# Substitutions in a minibinder against a PIN domain-containing protein

The target was a PIN domain-containing protein from Candidatus Woesearchaeota archaeon.

Target sequence: MVVFLDTYAIVEIDTNNQRYRKYVLDSIDVATTIFNLSEVYFVYLKKFGEKEADEIYEIVKVMVVPTDDDIIKEAMKFKLTHQKKRLSMADCIGYITALKLKAKFVTGDYASKELENVEFVR

Starting binder sequence: NSEEEDAEDELRYRKNFFKFRYRLGNIEDEEDIEEFVRFIKRQKAPKFVPKLISYIRENLDDEEVFEELVELLQ

Computed backbone of the complex, before any changes:
């Protein structure tokens, strides 16, 4: 089973939020995008410093799946259609990527909560 | 062949390191310690156990838990 982790979920898991325990089971494969990786790096730079940010970067990098042109274009159309939700570029690209993988989009961000295919955990 | 097995073991190790960090950070009792050890052994990558122990030493403050982990991983 594959799940997609957004920036919120990755940070919560790596900061020991036990509500995410199911996503670290052996039977679960985790995926994210390079845009979520970029956001995680920034979050860690700000909260913990460069050493910790470099460390999480290498750990999360192996979970990154490719973002092709069709995903980018579809995600930006999705962002325009749902403009009032104020989803970031990374959220929209991640959401469309999750749909292509037939994976649930795992987040604790309320902006995404009402979308189909979302597992909301907070 | 031994070289292909080593490469597959390293890939499994790297792909599971995110989960490894979570489990290490959420050890609270003996059952958690035992499950963490079982998780590591299920990766079937014994050549990377010394590297895991070094990481655990640097990232776990509880000496008693560390010593038990080392004992069980041997």
């Amino acid at each position: 089973m594959v799940v997609f982790l957004d920036t919120y979920a990755i940070v919560e898991i790596d900061t020991n939020n036990q509500r995410y325990r199911k996503y670290v089971l052996d039977s679960i494969d985790v995926a994210t995008t390079i845009f979520n990786l970029s956001e995680v790096y920034f979050v860690y730079l700000k909260k913990f410093g460069e050493k910790e940010a470099d460390e999480i970067y290498e750990i999360v990098k192996v979970m990154v799946v490719p973002t092709d042109d069709d995903i980018i274009k579809e995600a930006m159309k999705f962002k325009l259609t749902h403009q009032k939700k104020r989803l970031s570029m990374a959220d929209c690209i991640g959401y469309i990527t999750a749909l292509k993988l037939k994976a649930k989009f795992v987040t604790g961000d309320y902006a995404s909560k009402e979308l189909e295919n979302v597992e909301f955990v907070r | 062949n031994s070289e292909e097995e080593d490469a597959e073991d390293e890939l499994r190790y790297r792909k599971n390191f995110f989960k490894f960090r979570y489990r290490l950070g959420n050890i609270e009792d003996e059952e958690d310690i035992e499950e963490f050890v079982r998780f590591i052994k299920r990766q079937k990558a014994p050549k990377f156990v010394p590297k895991l122990i070094s990481y655990i030493r640097e990232n776990l403050d509880d000496e008693e838990v560390f010593e038990e982990l080392v004992e069980l991983l041997q």

All structures were model-generated, and the effects on binding were predicted from them rather than measured.

## Round 1: F18M/R21H/N26L

In the binder's first helix, Phe18 lay against target Leu5, Ile10, Ile13, Ile59, Val60 and Met63. Binder Arg21 formed salt bridges with target Asp14 and Glu55, and binder Asn26 hydrogen-bonded to target Asn16. The F18M/R21H/N26L variant was predicted to engage the target far less strongly than the starting design and was discarded. It could not be placed reliably, possibly because histidine, shorter and mostly neutral, could not sustain the salt bridges.

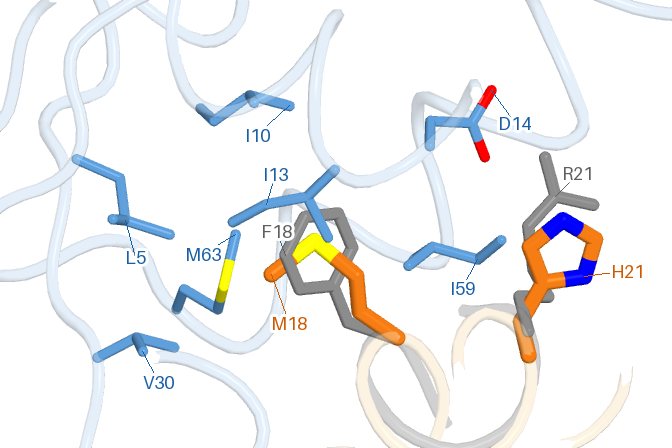
F18M and R21H, with old side chains in gray, new ones in orange, and target residues including Ile13, Asp14 and Ile59 in blue. In every panel, a dashed line is a polar contact in that particular model; only those that persist from model to model count as bonds in the text.

## Round 2: F18L

F18L alone replaced the ring on that hydrophobic patch with a smaller, aliphatic side chain. Following this substitution, the target was predicted to be bound better, and the variant became the best design so far. Leu18 contacted target Ile13, Asp14, Ile59 and Met63, while binder Asn26 replaced binder Glu28 in hydrogen-bonding to target Gln18. Leucine covered less of the patch but may have fitted it more comfortably.

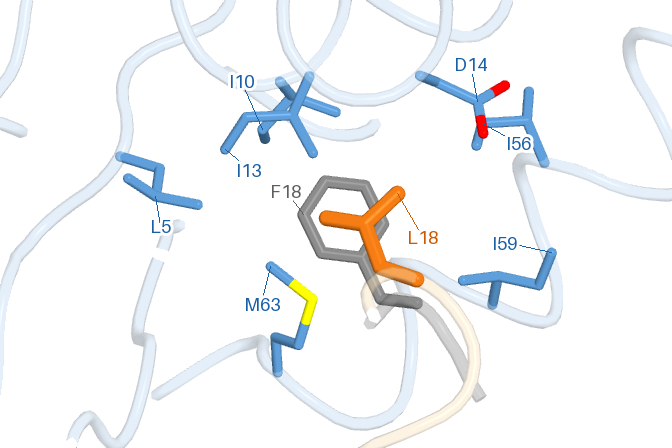
F18L among target Leu5, Ile13, Asp14, Ile59 and Met63.

## Round 3: K19E

K19E reversed the charge of binder Lys19, which touched target Val24 and hydrogen-bonded to the target backbone at Leu25 and Ile28. Against the best design so far, the variant was computed to bind more weakly and was dropped. Glu19 hydrogen-bonded to target Asp26 and Ser27 instead, but its carboxylate lay near that of Asp26, and the repulsion probably contributed to the loss.

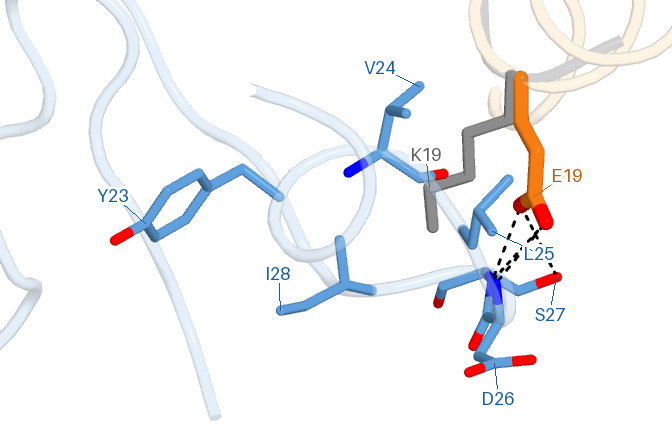
K19E beside target Val24, Leu25, Asp26, Ser27 and Ile28.

## Round 4: F17K

Binder Phe17 rested on target Ile59. Grafting F17K onto the best design so far greatly loosened its predicted grip, and the variant was set aside. Lys17 still reached Ile59, but binder Lys15 lost contact with target Val62. In this setting, a flexible, charged chain may have covered the isoleucine less effectively than a ring.

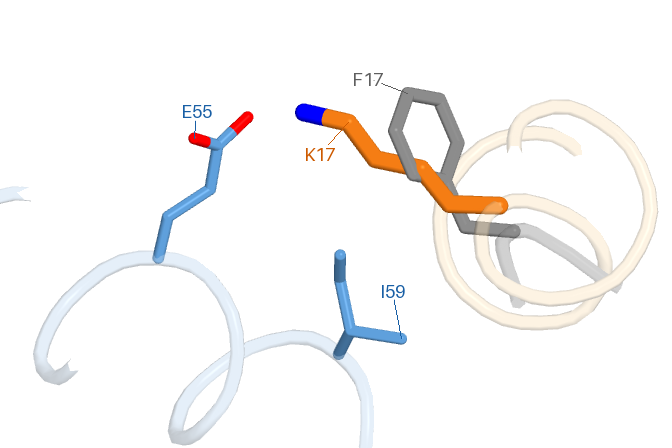
F17K next to target Glu55 and Ile59.

## Round 5: F17K/Y22F/R23Y

This round combined F17K with Y22F/R23Y. Binder Tyr22 lay among target Ile13, Asn16, Arg21 and Val24 and hydrogen-bonded to the target backbone at Asn17, as binder Arg23 did at Val24. Together, the substitutions left predicted affinity about unchanged and were not adopted. Phe22 kept the same neighbours without the hydrogen bond, and Tyr23 only grazed target Arg21 and Val24. Since F17K alone had been costly, the added pair apparently compensated for it.

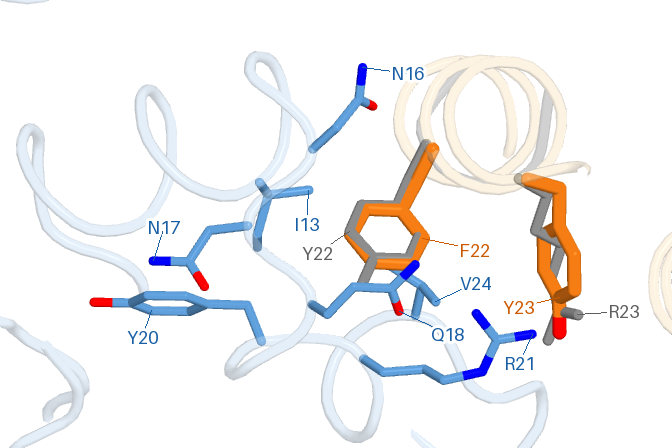
Y22F and R23Y near target Ile13, Asn16, Asn17, Arg21 and Val24.

## Round 6: K19R/R42F/Q43R

Binder Lys19 held the target backbone, while in the binder's second helix Arg42 formed a salt bridge with target Asp26 and Gln43 brushed it. The K19R/R42F/Q43R variant was predicted to engage the target much less strongly than the best design so far and was rejected. No dependable complex emerged. Losing the charge at position 42 or enlarging the side chain at 19 could each have contributed.

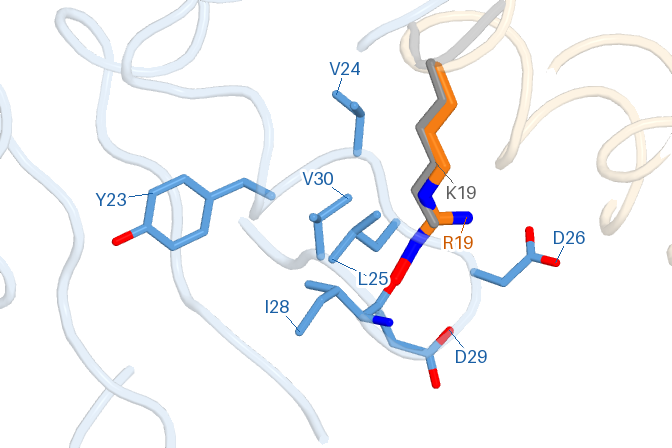
K19R alongside target Val24, Leu25, Asp26 and Ile28.

## Round 7: R23M

R23M removed the group through which binder Arg23 hydrogen-bonded to the backbone of target Val24. Following it, the target was expected to be bound worse than by the best design so far, so arginine stayed. Met23 made no lasting contact, which likely cost more than was gained from a new salt bridge between binder Glu35 and target Arg21.

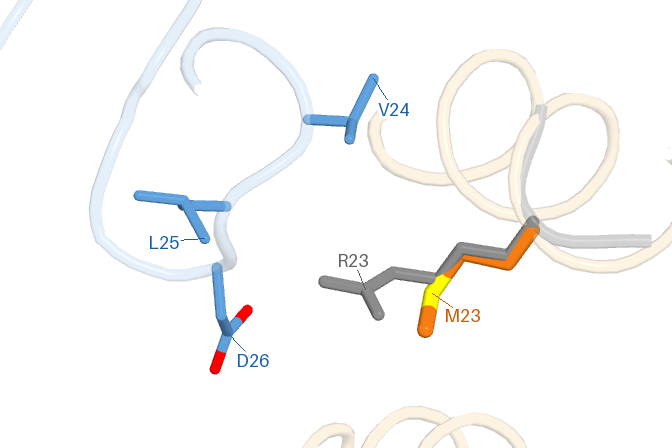
R23M near target Val24, Leu25 and Asp26.

## Round 8: Y22F/R23Y/E68N

The binder's backbone-contacting Tyr22 and Arg23 were changed again, now alongside Glu68, which lay off the interface in the fourth helix. Compared with the best design so far, Y22F/R23Y/E68N was predicted to bind more tightly and was carried forward. Phe22 nestled among target Ile13, Asn16, Asn17, Arg21 and Val24, Tyr23 remained peripheral, and Asn68 found no partner. Taken with round 5, this pointed to Y22F/R23Y, perhaps because phenylalanine avoided the cost of stripping water from a hydroxyl, although no substitution was isolated.

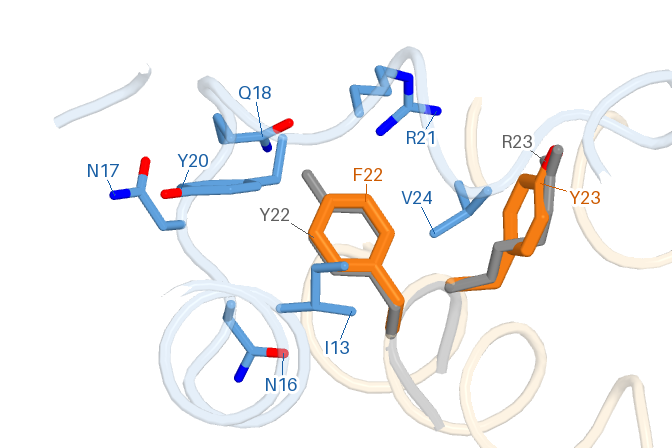
Y22F and R23Y with target Ile13, Asn16, Asn17, Arg21 and Val24.

## Round 9: K47E

Lys47, in the binder's third helix, had no stable contact with the target. Grafting K47E onto the best design so far loosened its modelled grip, and the change was not kept. Glu47 was equally detached, so the contacts did not explain the loss.

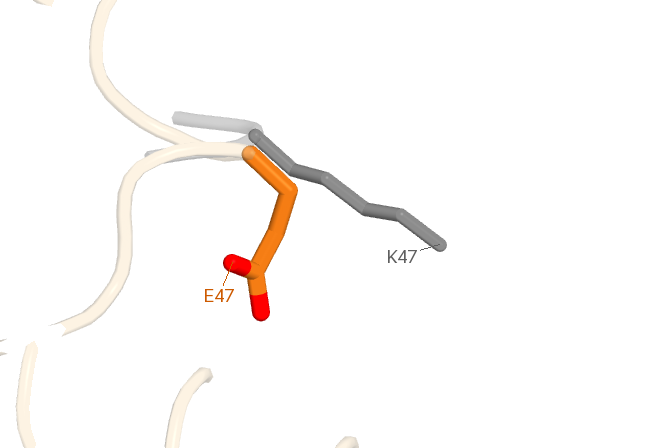
K47E, with no target residue close enough to be drawn.

## Round 10: R14L/L18V/D32E

Binder Arg14 leaned on target Val62, binder Leu18 occupied the hydrophobic patch, and binder Asp32 by then had no steady partner. R14L/L18V/D32E sharply lowered predicted affinity and was discarded. The binding arrangement was uncertain. Valine, being short and less suited to helices, may have filled the patch poorly, but its effect could not be separated from the others.

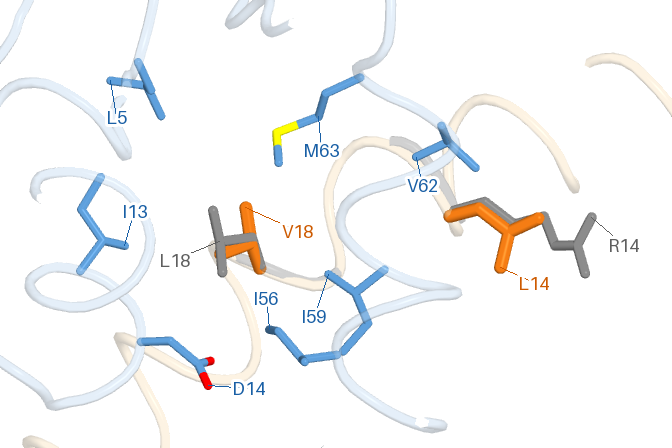
L18V and R14L facing target Ile13, Ile59, Val62 and Met63.

## Round 11: E3P/E30Q/V70A

Binder Glu3, Glu30 and Val70, in the first, second and fourth helices, all lacked persistent target contacts. The E3P/E30Q/V70A variant was predicted to engage the target about as strongly as the best design so far, which was retained. The new residues also stayed off the interface, consistent with the neutral result.

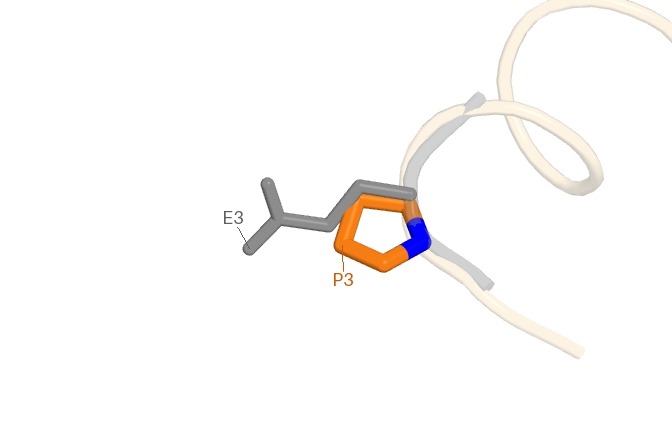
E3P, with no target residue within drawing range.

## Round 12: N1S/F17K/Y55F

Binder Phe17 still rested on target Ile59, whereas the binder's terminal Asn1 and third-helix Tyr55 had no regular contacts. Following N1S/F17K/Y55F, the target was predicted to be bound better, and this became the best design so far. Lys17 kept the Ile59 contact, and Phe55 lightly touched the same residue. Given the large loss in round 4, the effect of lysine apparently depended on its surroundings. Phe55 may have restored some hydrophobic cover, although so faint a contact hardly explained the gain.

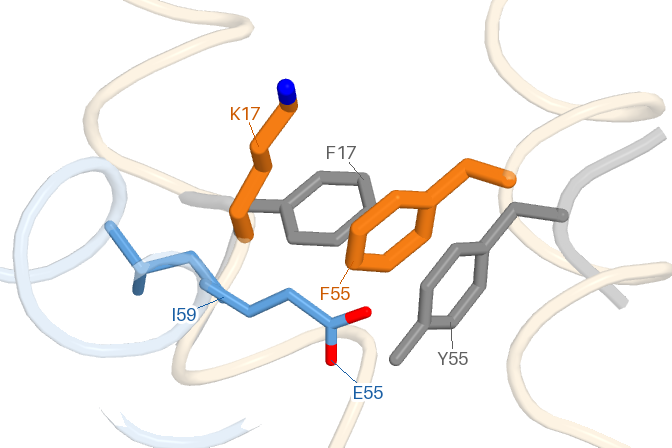
F17K and Y55F beside target Glu55 and Ile59.

## Round 13: E35L/F39I/R42S

On the binder's second helix, Glu35 skimmed target Arg21, while Phe39 lay against target Asp26 and Arg42 formed a salt bridge with it. Relative to the best design so far, E35L/F39I/R42S was computed to bind far more weakly and was dropped. Leu35 and Ser42 made no sustained contact, and Ile39 scarcely reached Asp26. Releasing this target loop was the likely cause.

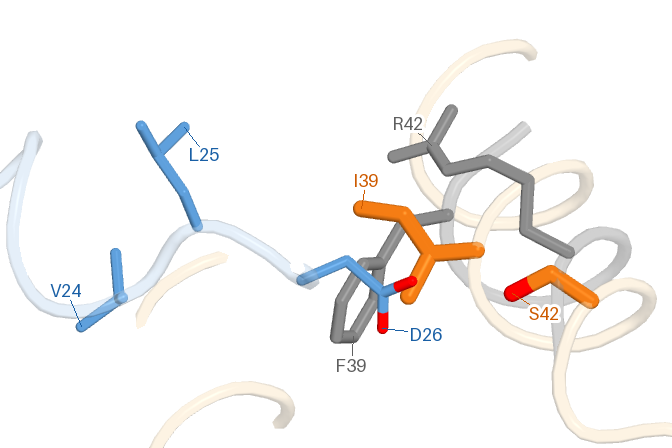
F39I and R42S near target Val24, Leu25 and Asp26.

## Round 14: K15R/K19R/F22M

Binder Lys15 touched target Val62, binder Lys19 bonded to the target backbone, and binder Phe22 filled the site around target Ile13 and Val24. Grafting K15R/K19R/F22M onto the best design so far severely loosened its predicted grip, and the variant was rejected. Its position on the target could not be established. K19R, shared with round 6, was a suspect, as was the loss of the aromatic ring.

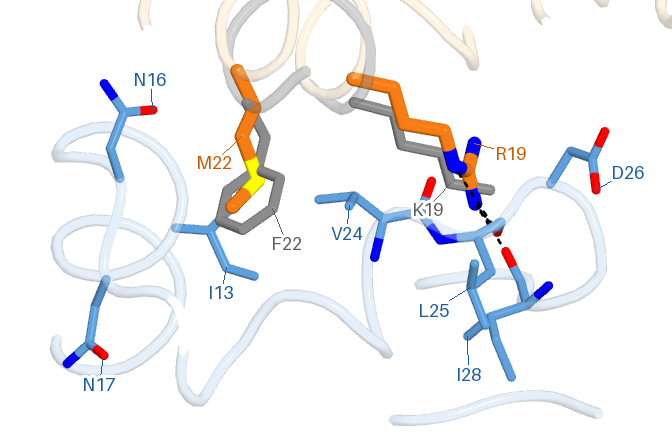
F22M and K19R among target Ile13, Asn16, Val24, Leu25 and Ile28.

## Round 15: R14E/E34D/K44V

Binder Arg14 contacted target Val62, while binder Glu34 and Lys44 lay outside the interface. R14E/E34D/K44V raised predicted affinity and was carried forward. Glu14 still met Val62, Asp34 and Val44 remained unengaged, and binder Gln43 settled against target Asp26. That added contact or the more negative net charge may have helped, but no single substitution could be credited.

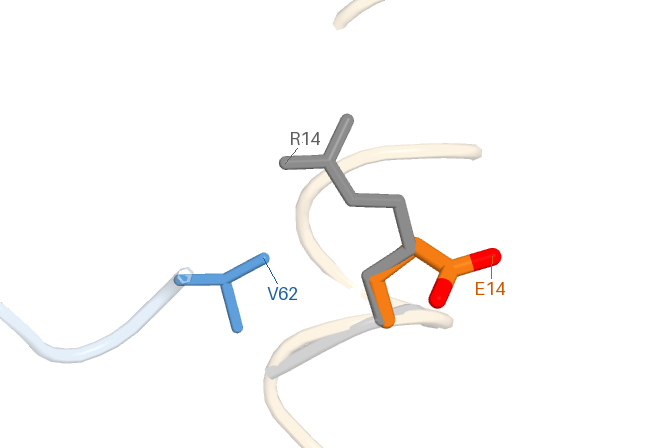
R14E next to target Val62.

## Round 16: K15E

K15E reversed the charge of the neighbouring binder residue, Lys15, which also lay on target Val62. The variant was predicted to engage the target less strongly than the best design so far and was not kept. Glu15 preserved the contact, leaving the loss without an evident cause at the interface. Repulsion from binder Glu14 was one possibility.

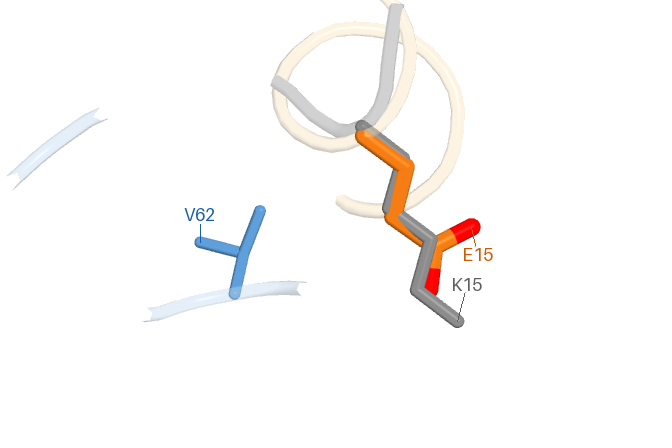
K15E next to target Val62.

## Round 17: R21E

Binder Arg21 bridged target Asp14 and Glu55 and lay along target Ile59. Following R21E, the target was expected to be bound far worse than by the best design so far, and arginine was retained. No credible bound structure was obtained. Placing a carboxylate between acidic residues most likely turned attraction into repulsion.

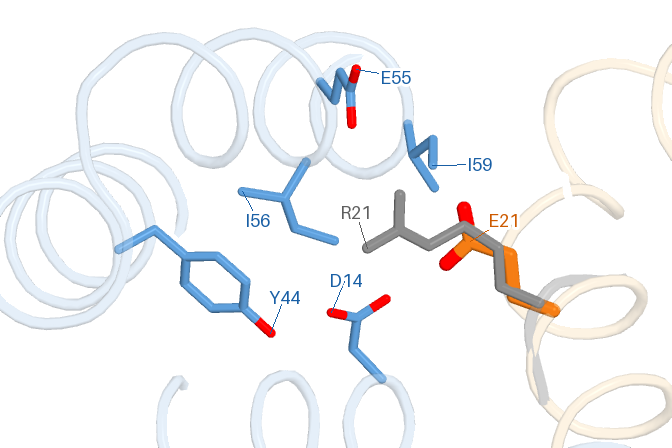
R21E with target Asp14, Tyr44, Glu55, Ile56 and Ile59.

## Round 18: L18V/K19N/R21M

L18V/K19N/R21M altered the binder's contacts with the hydrophobic patch, the target backbone and the acidic pair at once. Against the best design so far, the variant was predicted to bind much more weakly and was discarded. Its contacts could not be assigned reliably. Shorter side chains at 18 and 19, with charges lost at 19 and 21, plausibly weakened each of these anchors.

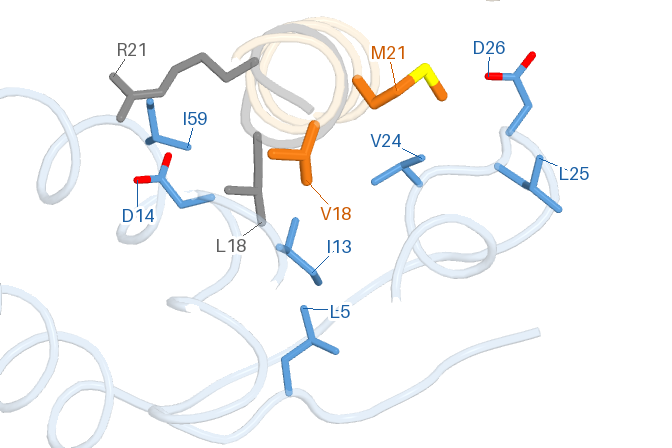
L18V and R21M near target Leu5, Ile13, Asp14 and Ile59.

## Round 19: K17L/F22Y/N26F

Binder Lys17 touched target Ile59, binder Phe22 sat beside target Ile13 and Val24, and binder Asn26 hydrogen-bonded to target Gln18. Grafting K17L/F22Y/N26F onto the best design so far greatly loosened its modelled grip, and the variant was set aside. Leu17 and binder Phe55 both lay against Ile59, Tyr22 hydrogen-bonded to the target backbone at Asn17 and Arg21, and Phe26 met target Asn16 and Gln18 without a hydrogen bond. Burying the hydroxyl or pressing a nonpolar ring against these amides may have outweighed the added contacts.

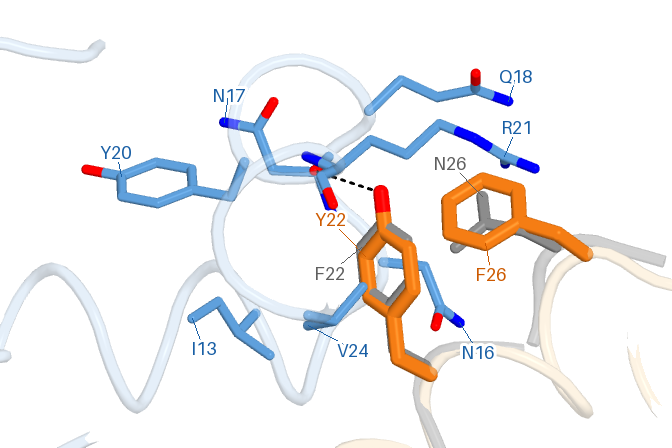
F22Y and N26F beside target Asn16, Asn17, Gln18 and Arg21.

## The final design and what the predictions favored

The best design overall came from round 15 and was predicted to bind far better than the starting design. It combined F18L, Y22F/R23Y/E68N, N1S/F17K/Y55F and R14E/E34D/K44V.

Final binder sequence: SSEEEDAEDELRYEKNKLKFRFYLGNIEDEEDIDEFVRFIKRQVAPKFVPKLISFIRENLDDEEVFENLVELLQ

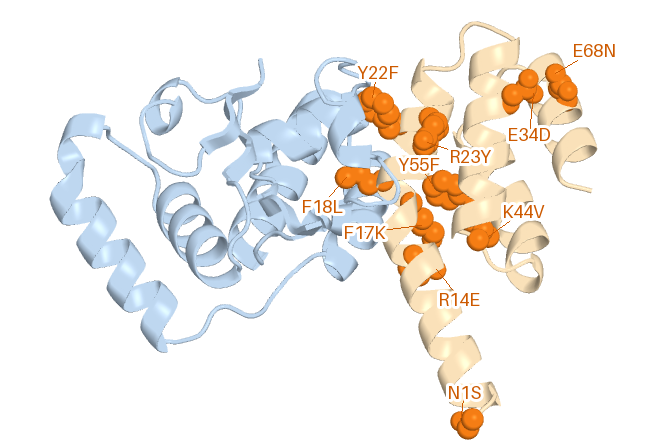
The final complex, with the target in pale blue, the binder in pale orange and side chains differing from the start as orange spheres.

The predictions favored an interface carried by the binder's first helix. Leucine was preferred to phenylalanine at position 18, against target Ile13, Ile59 and Met63. Binder Lys19 suited the target backbone at Leu25 and Ile28, and binder Arg21 complemented target Asp14 and Glu55. Evidence from combined substitutions also favored binder Phe22 with Tyr23, a small polar Asn26 facing target Gln18, and the second helix's Phe39 and Arg42 on target Asp26. Lysine at binder position 17 was accommodated only alongside other changes.

The predictions argued against glutamate at binder positions 15, 19, 21 and 47, although it was accepted at 14, and against methionine at 23. They also disfavored every tested combination that placed valine at 18 or arginine at 19, or removed the positive charge at 21 or 42.